# Fitting a nanobody to a bAvd-like domain

The site on this target, a bAvd-like domain-containing protein from Burkholderiales, poses a mixed chemical problem. Its helices expose aromatic and aliphatic side chains among charged ones, beside an extended N-terminal segment. A binder has to cover the oily surface without leaving polar groups buried and unpaired.

Target sequence: MAIHTSLPIYKVAYDLLDVVTDLVKNMQRDFKRSIGEKINLECIEITVLVFRANVAQDKAPHLMELLERLEVINLLVRLAMDKRLISKKAYAAAVELTTSIGKQANGWRNSARRPLHGSQGLHD

Starting binder, a 116-residue nanobody: QLQLVESGGGLVQAGGSLRLSCTASGSRLLMGWFRQGPGKEREFVAVIFVSKGIEYYVDSVKGRFTISRDNAKNTLYLQMNSLKSEDTAVYYCAALLSSSLDEMYWGKGTRVTVSS

This is the structural model for those sequences.
Amino acid sequence: MAIHTSLPIYKVAYDLLDVVTDLVKNMQRDFKRSIGEKINLECIEITVLVFRANVAQDKAPHLMELLERLEVINLLVRLAMDKRLISKKAYAAAVELTTSIGKQANGWRNSARRPLHGSQGLHD
Amino acid sequence: QLQLVESGGGLVQAGGSLRLSCTASGSRLLMGWFRQGPGKEREFVAVIFVSKGIEYYVDSVKGRFTISRDNAKNTLYLQMNSLKSEDTAVYYCAALLSSSLDEMYWGKGTRVTVSS
Repeated sequence: MAIHTSLPIYKVAYDLLDVVTDLVKNMQRDFKRSIGEKINLECIEITVLVFRANVAQDKAPHLMELLERLEVINLLVRLAMDKRLISKKAYAAAVELTTSIGKQANGWRNSARRPLHGSQGLHD
Repeated sequence: QLQLVESGGGLVQAGGSLRLSCTASGSRLLMGWFRQGPGKEREFVAVIFVSKGIEYYVDSVKGRFTISRDNAKNTLYLQMNSLKSEDTAVYYCAALLSSSLDEMYWGKGTRVTVSS
């Protein structure tokens, strides 16, 4: 039988990459090779970090790095919107997805750091 | 229930090559390869984002390994060239299926042993 893990965060991470690759595709050429390329790489790294956390015994380092990279993505998509490289609609779509990933990653990190008996788990 | 089935593992001398295969049915969003060496955690090797054709590799295999896909056969490949002893591991295929409520599927693995 196949071994599988049910984690909704994979779907949201993939959706973020899909949105970001489309918005970068439509950037001016010079900005594609700078801001655009960085955004794409960071979103690929998010997906890879979900994979690493899924298979690691100690998940916290990977989830913390994931959360840090989400902040970089948020900065870069905001900068892209401020420079009119992407639309407000594209910015809003990306931030909705990074916010969802952040909430799920935080919940996952808290669940993975279970305290002694009697403590509560994830709020999500 | 569908399964991911890896094949192509074996014993090979350092500097040699192997090609791993993985078959899966259904629509897929992501496919990739992971490996677990003796006494180590399972680590990421390569991934392909199916609809975008984006390939991504861990630094230690860049230039030596190539991930590819035959869409008609629903088969994922990993071409492994210039094999080193540190590549010795069980290699696992992984897939995110669009029909599976955000589930990641894993195969049972295929063993690769690289001798000096």

The structures and binding effects described here, however plausible, are computed rather than measured. Numbering is sequential along each chain, with no antibody scheme. Every candidate mutates the running best binder, initially the starting nanobody, and is compared with it.

## Ser51Lys + Lys52His

What is the consequence of Ser51Lys + Lys52His for target engagement?

Prediction: Probably stronger engagement. Originally, binder Ser51 hydrogen-bonds to target Tyr14, and Lys52 forms salt bridges with target Asp18 and Asp22. Now Lys51 supplies the bridge to Asp18, while His52 hydrogen-bonds to that carboxylate and rests against Tyr14. Combining charge pairing with ring contact may outweigh the lost Asp22 bridge, though neither mutation is tested alone. Both are carried forward.

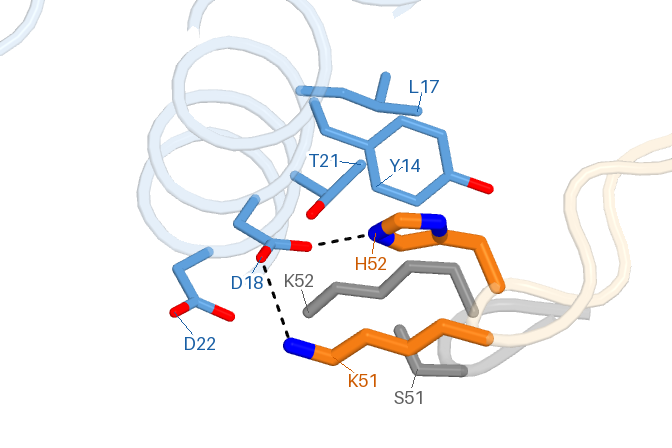
Ser51Lys + Lys52His, with old side chains in gray, new ones in orange, and target Tyr14, Leu17, Asp18, Thr21 and Asp22 in blue. Here and below, any dashes link polar atoms that lie close in one sampled model; the text goes by what most predictions agree on, which may be fewer bonds.

## Ile54Val + Met104Val

Does Ile54Val + Met104Val disrupt the binder's association with the target?

Prediction: Yes, modelled association weakens. The valines keep their predecessors' partners, target Ile44 and Phe51 respectively, but binder Phe34, Glu41 and Phe44 lose contacts with target Val55, Gln57 and Phe51. Shorter side chains may subtly change how the nanobody sits. The pair is dropped.

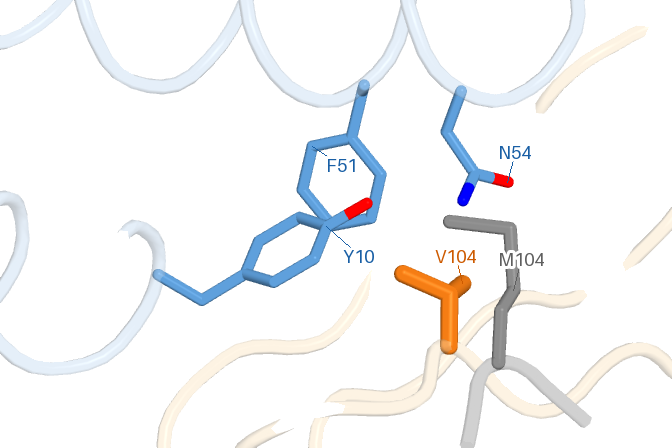
Met104Val beside target Tyr10, Phe51 and Asn54.

## Leu29Ile + Phe49Leu

What does Leu29Ile + Phe49Leu do to binding?

Prediction: It is expected to impair binding severely. Binder position 29 still touches target Tyr14. However, the Phe49 ring spans target Leu17, Ile44 and Thr47, whereas leucine reaches only Leu17. Thinner coverage of this patch could explain the result, although the two mutations are not separated. Neither is kept.

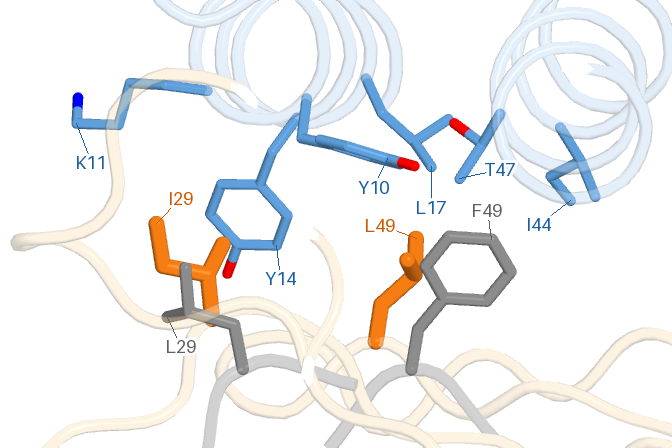
Leu29Ile + Phe49Leu with target Tyr14, Leu17, Ile44 and Thr47.

## Glu103Thr

What follows from Glu103Thr for target engagement?

Prediction: Engagement probably strengthens. Binder Glu103 has no lasting partner, whereas threonine touches target His4 and Ser6 and hydrogen-bonds to the latter. New backbone hydrogen bonds also join binder Leu101, Met104 and Trp106 to target Lys11, Thr5 and Ile3, respectively. An uncharged residue comfortable in an extended conformation plausibly helps this loop pair with the target's N-terminal strand. Thr103 joins the running best.

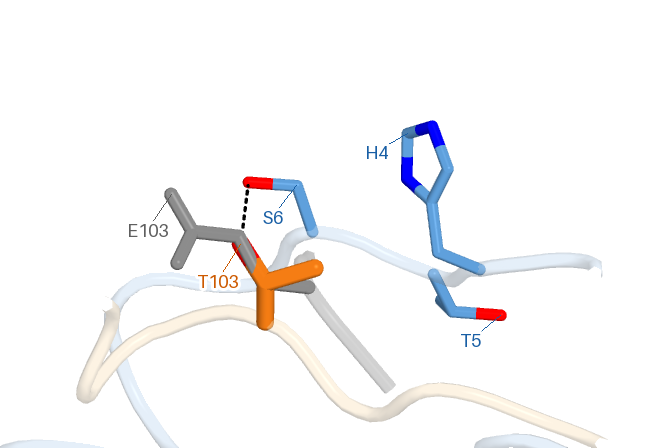
Glu103Thr near target His4, Thr5 and Ser6, with the old binder overlaid on the new pose.

## Tyr56Ile + Tyr105Leu

Does Tyr56Ile + Tyr105Leu disrupt association?

Prediction: Yes, computed association is badly disrupted. Binder Tyr56 lies against target Ile44, Glu45 and Val48 and hydrogen-bonds to Glu45. Isoleucine, lacking a hydroxyl, keeps only the two nonpolar partners. Leu105 also gives up the contact that Tyr105 makes with target His4. Either loss could matter, and both tyrosines stay.

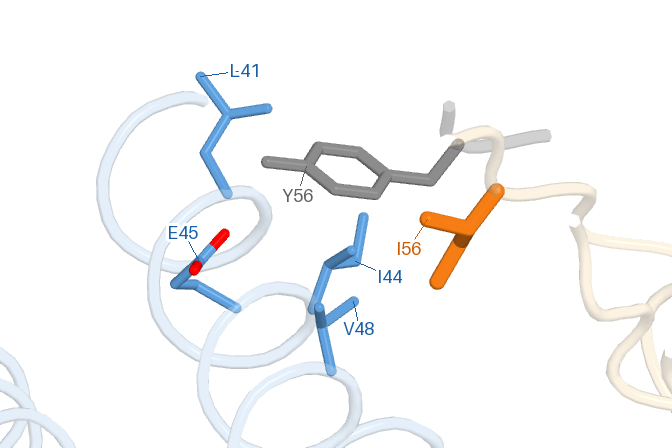
Tyr56Ile beside target Leu41, Ile44, Glu45 and Val48.

## Leu101Pro + Asp102Ser

How does Leu101Pro + Asp102Ser affect binding?

Prediction: It enhances modelled binding. Before and after, binder positions 101 and 102 form backbone hydrogen bonds with target Lys11 and Leu7. Elsewhere, Leu96 regains contact with target Tyr10 and Trp106 loses a hydrogen bond to target Thr5, so the contacts explain little. Proline may stiffen the loop, or removing a charge may make burial cheaper. Both mutations are carried forward.

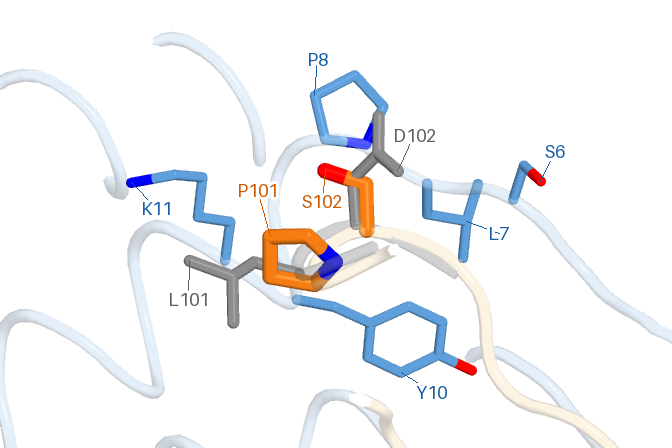
Leu101Pro + Asp102Ser alongside target Leu7, Pro8, Tyr10 and Lys11.

## Tyr56Ile + Leu96Tyr

What does Tyr56Ile + Leu96Tyr mean for target engagement?

Prediction: Probably much weaker engagement. Binder Tyr96 keeps leucine's contact with target Tyr10 and adds Tyr14, but Ile56 again loses target Glu45. Hydrogen bonds from binder Pro101 and Thr103 also disappear. Two large setbacks now share Tyr56Ile, which casts suspicion on it without isolating it. The running best stands.

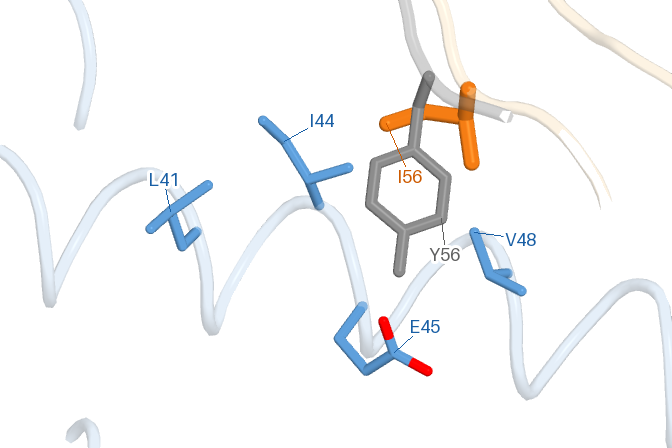
Tyr56Ile with target Leu41, Ile44, Glu45 and Val48.

## Tyr105Phe

Does Tyr105Phe disrupt association with the target?

Prediction: No, computed association is essentially unaffected. Either ring at binder position 105 lies against target His4, suggesting that the hydroxyl contributes little. With no clear gain, Tyr105 remains.

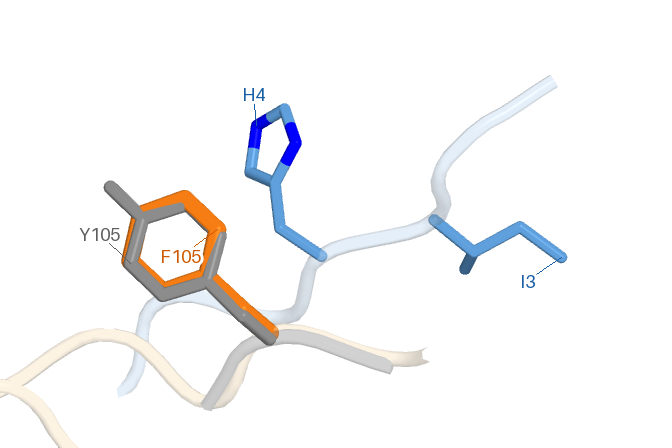
Tyr105Phe beside target Ile3 and His4.

## Leu29Trp

What does Leu29Trp do to binding?

Prediction: It is expected to impair binding. Like leucine, the binder's tryptophan touches target Tyr14, and it also reaches target Lys11. Meanwhile, binder Pro101 and Thr103 lose their hydrogen bonds to target Lys11 and Ser6. The bulky ring may gain its extra contact by unsettling the neighboring loop. It is not kept.

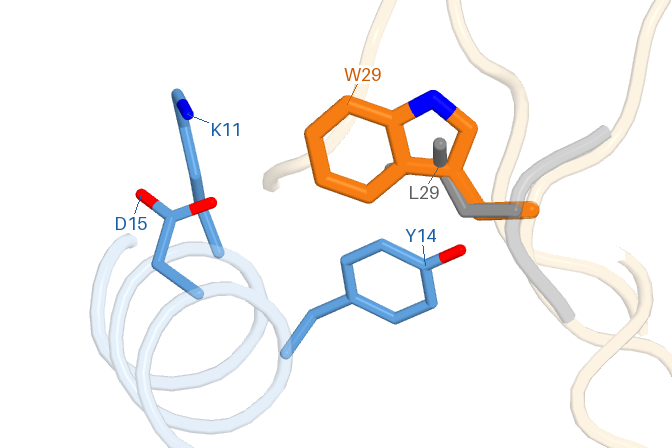
Leu29Trp near target Lys11, Tyr14 and Asp15.

## Leu29Phe

What is the consequence of Leu29Phe for engagement?

Prediction: Probably weaker engagement. Phenylalanine keeps the contact with target Tyr14 and adds none. Binder Pro101 and Met104 lose backbone bonds to the target, and Tyr105 leaves target His4. Once again, an aromatic residue here seems to disturb the loop, so Leu29 stays.

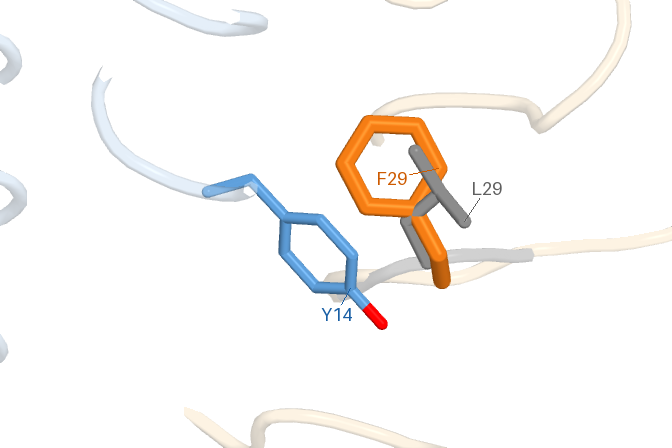
Leu29Phe beside target Tyr14.

## Ile54Leu

Does Ile54Leu disrupt the binder's association?

Prediction: No, modelled association is about the same. Leucine at binder position 54 retains target Ile44 and additionally reaches target Leu17. The two isomers apparently cover this nonpolar surface comparably, so an extra contact need not be an advantage. Ile54 is retained.

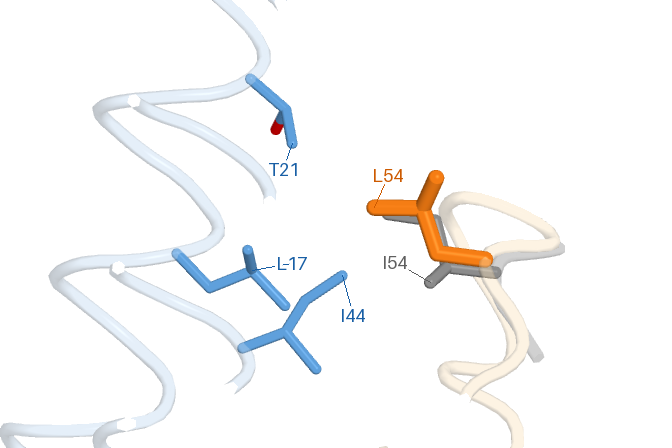
Ile54Leu with target Leu17, Thr21 and Ile44.

## Thr103Ile

How does Thr103Ile affect binding?

Prediction: It leaves computed binding roughly unchanged. Binder Thr103 touches target His4 and hydrogen-bonds to target Ser6, whereas isoleucine simply rests against Ser6. The earlier gain from Glu103Thr therefore probably owes more to replacing glutamate than to adding a hydroxyl. Thr103 stays.

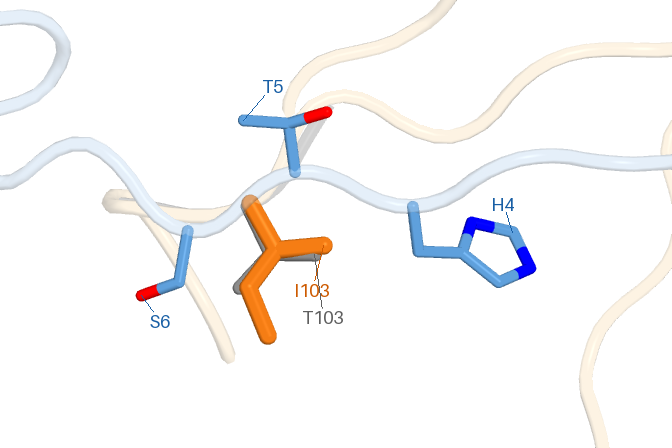
Thr103Ile alongside target His4, Thr5 and Ser6.

## Leu29Ile + Leu96Ile

What follows from Leu29Ile + Leu96Ile for target engagement?

Prediction: Probably no real change in engagement. Binder positions 29 and 96 keep their respective partners, target Tyr14 and Tyr10. Moving a branch while preserving size and hydrophobicity appears acceptable against these rings. The running best keeps both leucines.

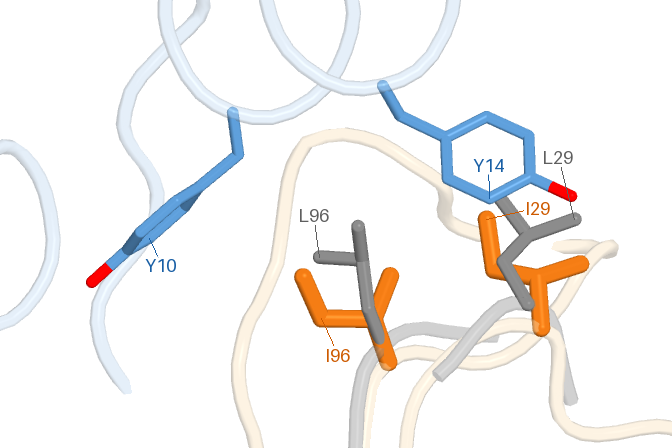
Leu29Ile + Leu96Ile beside target Tyr10 and Tyr14.

## Thr103Tyr

Does Thr103Tyr disrupt association?

Prediction: No, association is expected to stay about level. The binder's tyrosine leans on target Ser6, replacing threonine's hydrogen bond there and its contact with target His4. Binder Met104 and Tyr105 each lose an interaction with the strand, without evident cost. Threonine, isoleucine and tyrosine are all uncharged and common in strands, which may be why all serve. The mutation is not adopted.

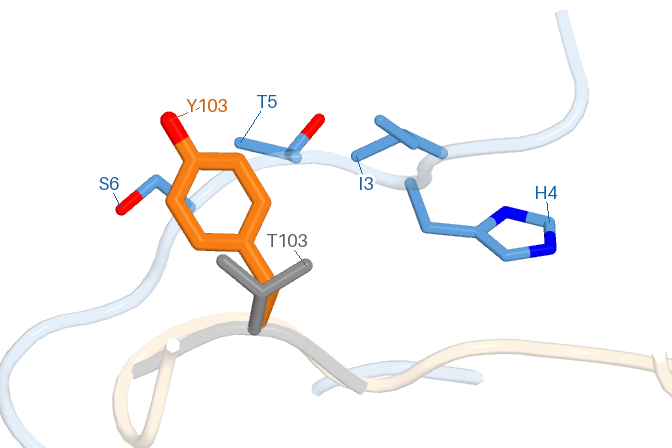
Thr103Tyr with target Ile3, His4, Thr5 and Ser6.

## Ser102Thr + Met104Ala

What does Ser102Thr + Met104Ala do to binding?

Prediction: Modelled binding is little changed. Both binder positions keep their backbone bonds, and Thr102 adds a hydrogen bond to target Ser6 and contacts with target Leu7 and Pro8. Alanine, like methionine, touches target Tyr10 and Phe51. Around Phe51, binder Ala94 and Trp106 gain contact as Phe44 and Val47 lose it. Gains and losses may cancel, and the pair is set aside.

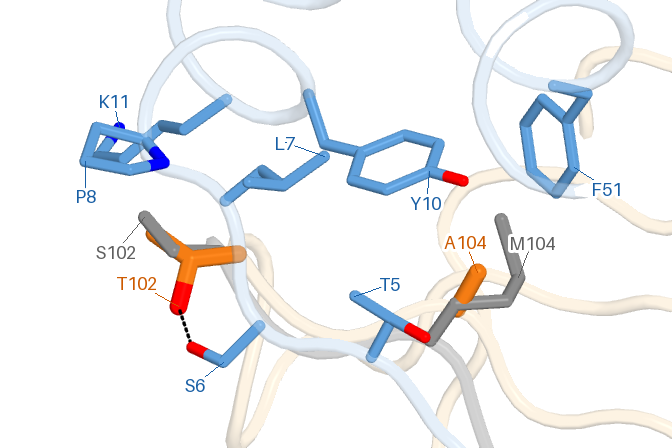
Ser102Thr + Met104Ala near target Ser6, Leu7, Pro8, Tyr10 and Phe51.

## Leu30Asn

What does Leu30Asn mean for engagement?

Prediction: Engagement probably stays much the same. Binder position 30 trades nonpolar contact with target Phe51 for a hydrogen bond to target Tyr10. Binder Phe49 and Leu96 now reach Phe51, perhaps compensating, while Pro101 lets go of target Lys11. Leu30 remains.

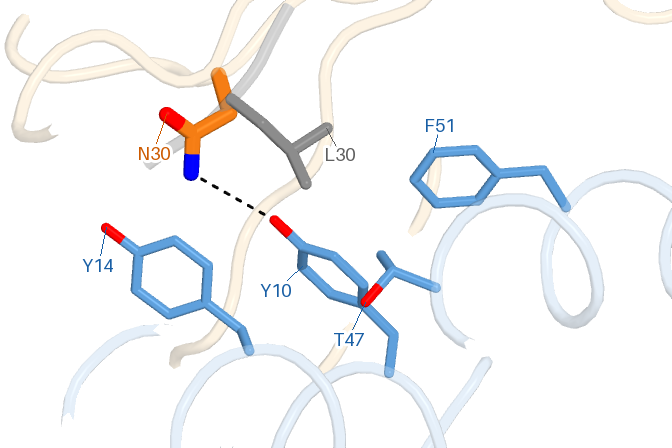
Leu30Asn among target Tyr10, Tyr14, Thr47 and Phe51.

## Ser102Ala

Does Ser102Ala disrupt association with the target?

Prediction: No, modelled association holds steady. Binder position 102 bonds to target Leu7 through its backbone, which alanine offers just as serine does. The hydroxyl seems dispensable, but the running best is unchanged.

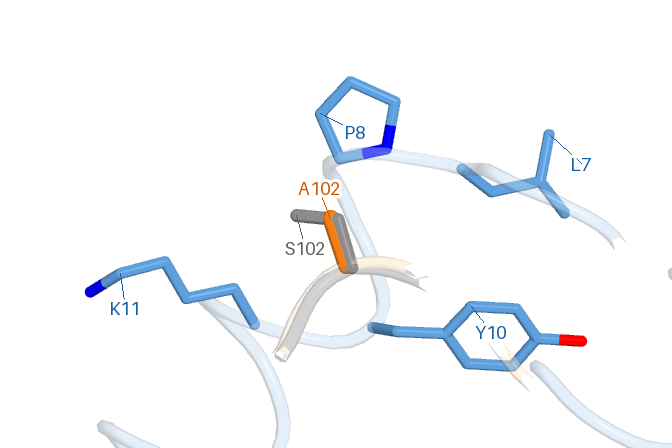
Ser102Ala beside target Leu7, Pro8, Tyr10 and Lys11.

## Leu29Ile + Phe49Leu in a new background

How does Leu29Ile + Phe49Leu affect binding now that the binder carries Pro101, Ser102 and Thr103?

Prediction: It again severely impairs computed binding. Ile29 keeps target Tyr14, while Leu49 retains phenylalanine's contacts with target Tyr14 and Leu17 but loses Thr47. Since Leu29Ile is tolerated alongside Leu96Ile, the missing ring is the likelier cause, although Phe49Leu is never tested alone. The pair is dropped.

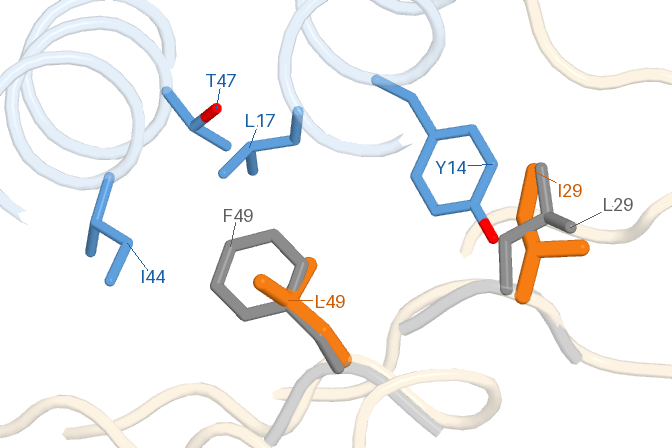
Leu29Ile + Phe49Leu beside target Tyr14, Leu17, Ile44 and Thr47.

## The resulting design

The overall best carries Ser51Lys + Lys52His + Leu101Pro + Asp102Ser + Glu103Thr. It is predicted to bind far better than the starting nanobody, and its interface is modelled with confidence.

Final sequence: QLQLVESGGGLVQAGGSLRLSCTASGSRLLMGWFRQGPGKEREFVAVIFVKHGIEYYVDSVKGRFTISRDNAKNTLYLQMNSLKSEDTAVYYCAALLSSSPSTMYWGKGTRVTVSS

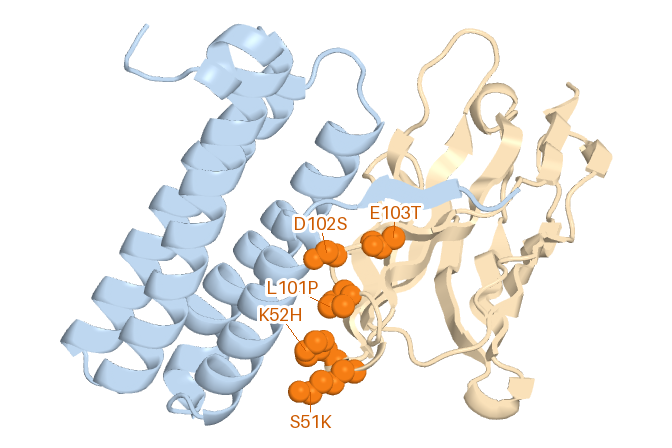
The whole final complex, with the target pale blue, the binder pale orange and side chains that differ from the start as orange spheres.

## What this target wants from a binder

On the helices, the predictions favor broad hydrophobic coverage with polar partners for the acids. Binder Phe49 covers target Tyr14, Leu17 and Thr47, while binder Tyr56 combines packing with a hydrogen bond to target Glu45. Binder Phe34, Phe44 and Val47 gather around target Phe51, and Lys51 and His52 together meet target Asp18.

Along the target's N-terminal segment, the predictions favor backbone pairing by binder residues 101 to 106. Proline at 101 together with a small neutral residue at 102 suits this stretch, as do an uncharged, strand-compatible residue at 103 and either tyrosine or phenylalanine at 105. Individual hydroxyls here appear optional.

The predictions favor a medium aliphatic side chain at binder position 29 and argue against aromatics there. They also discourage shortening both 54 and 104 to valine. Above all, they caution against exchanging the rings at 49 and 56 for aliphatic side chains: every large setback includes one of those changes, though always alongside a second mutation.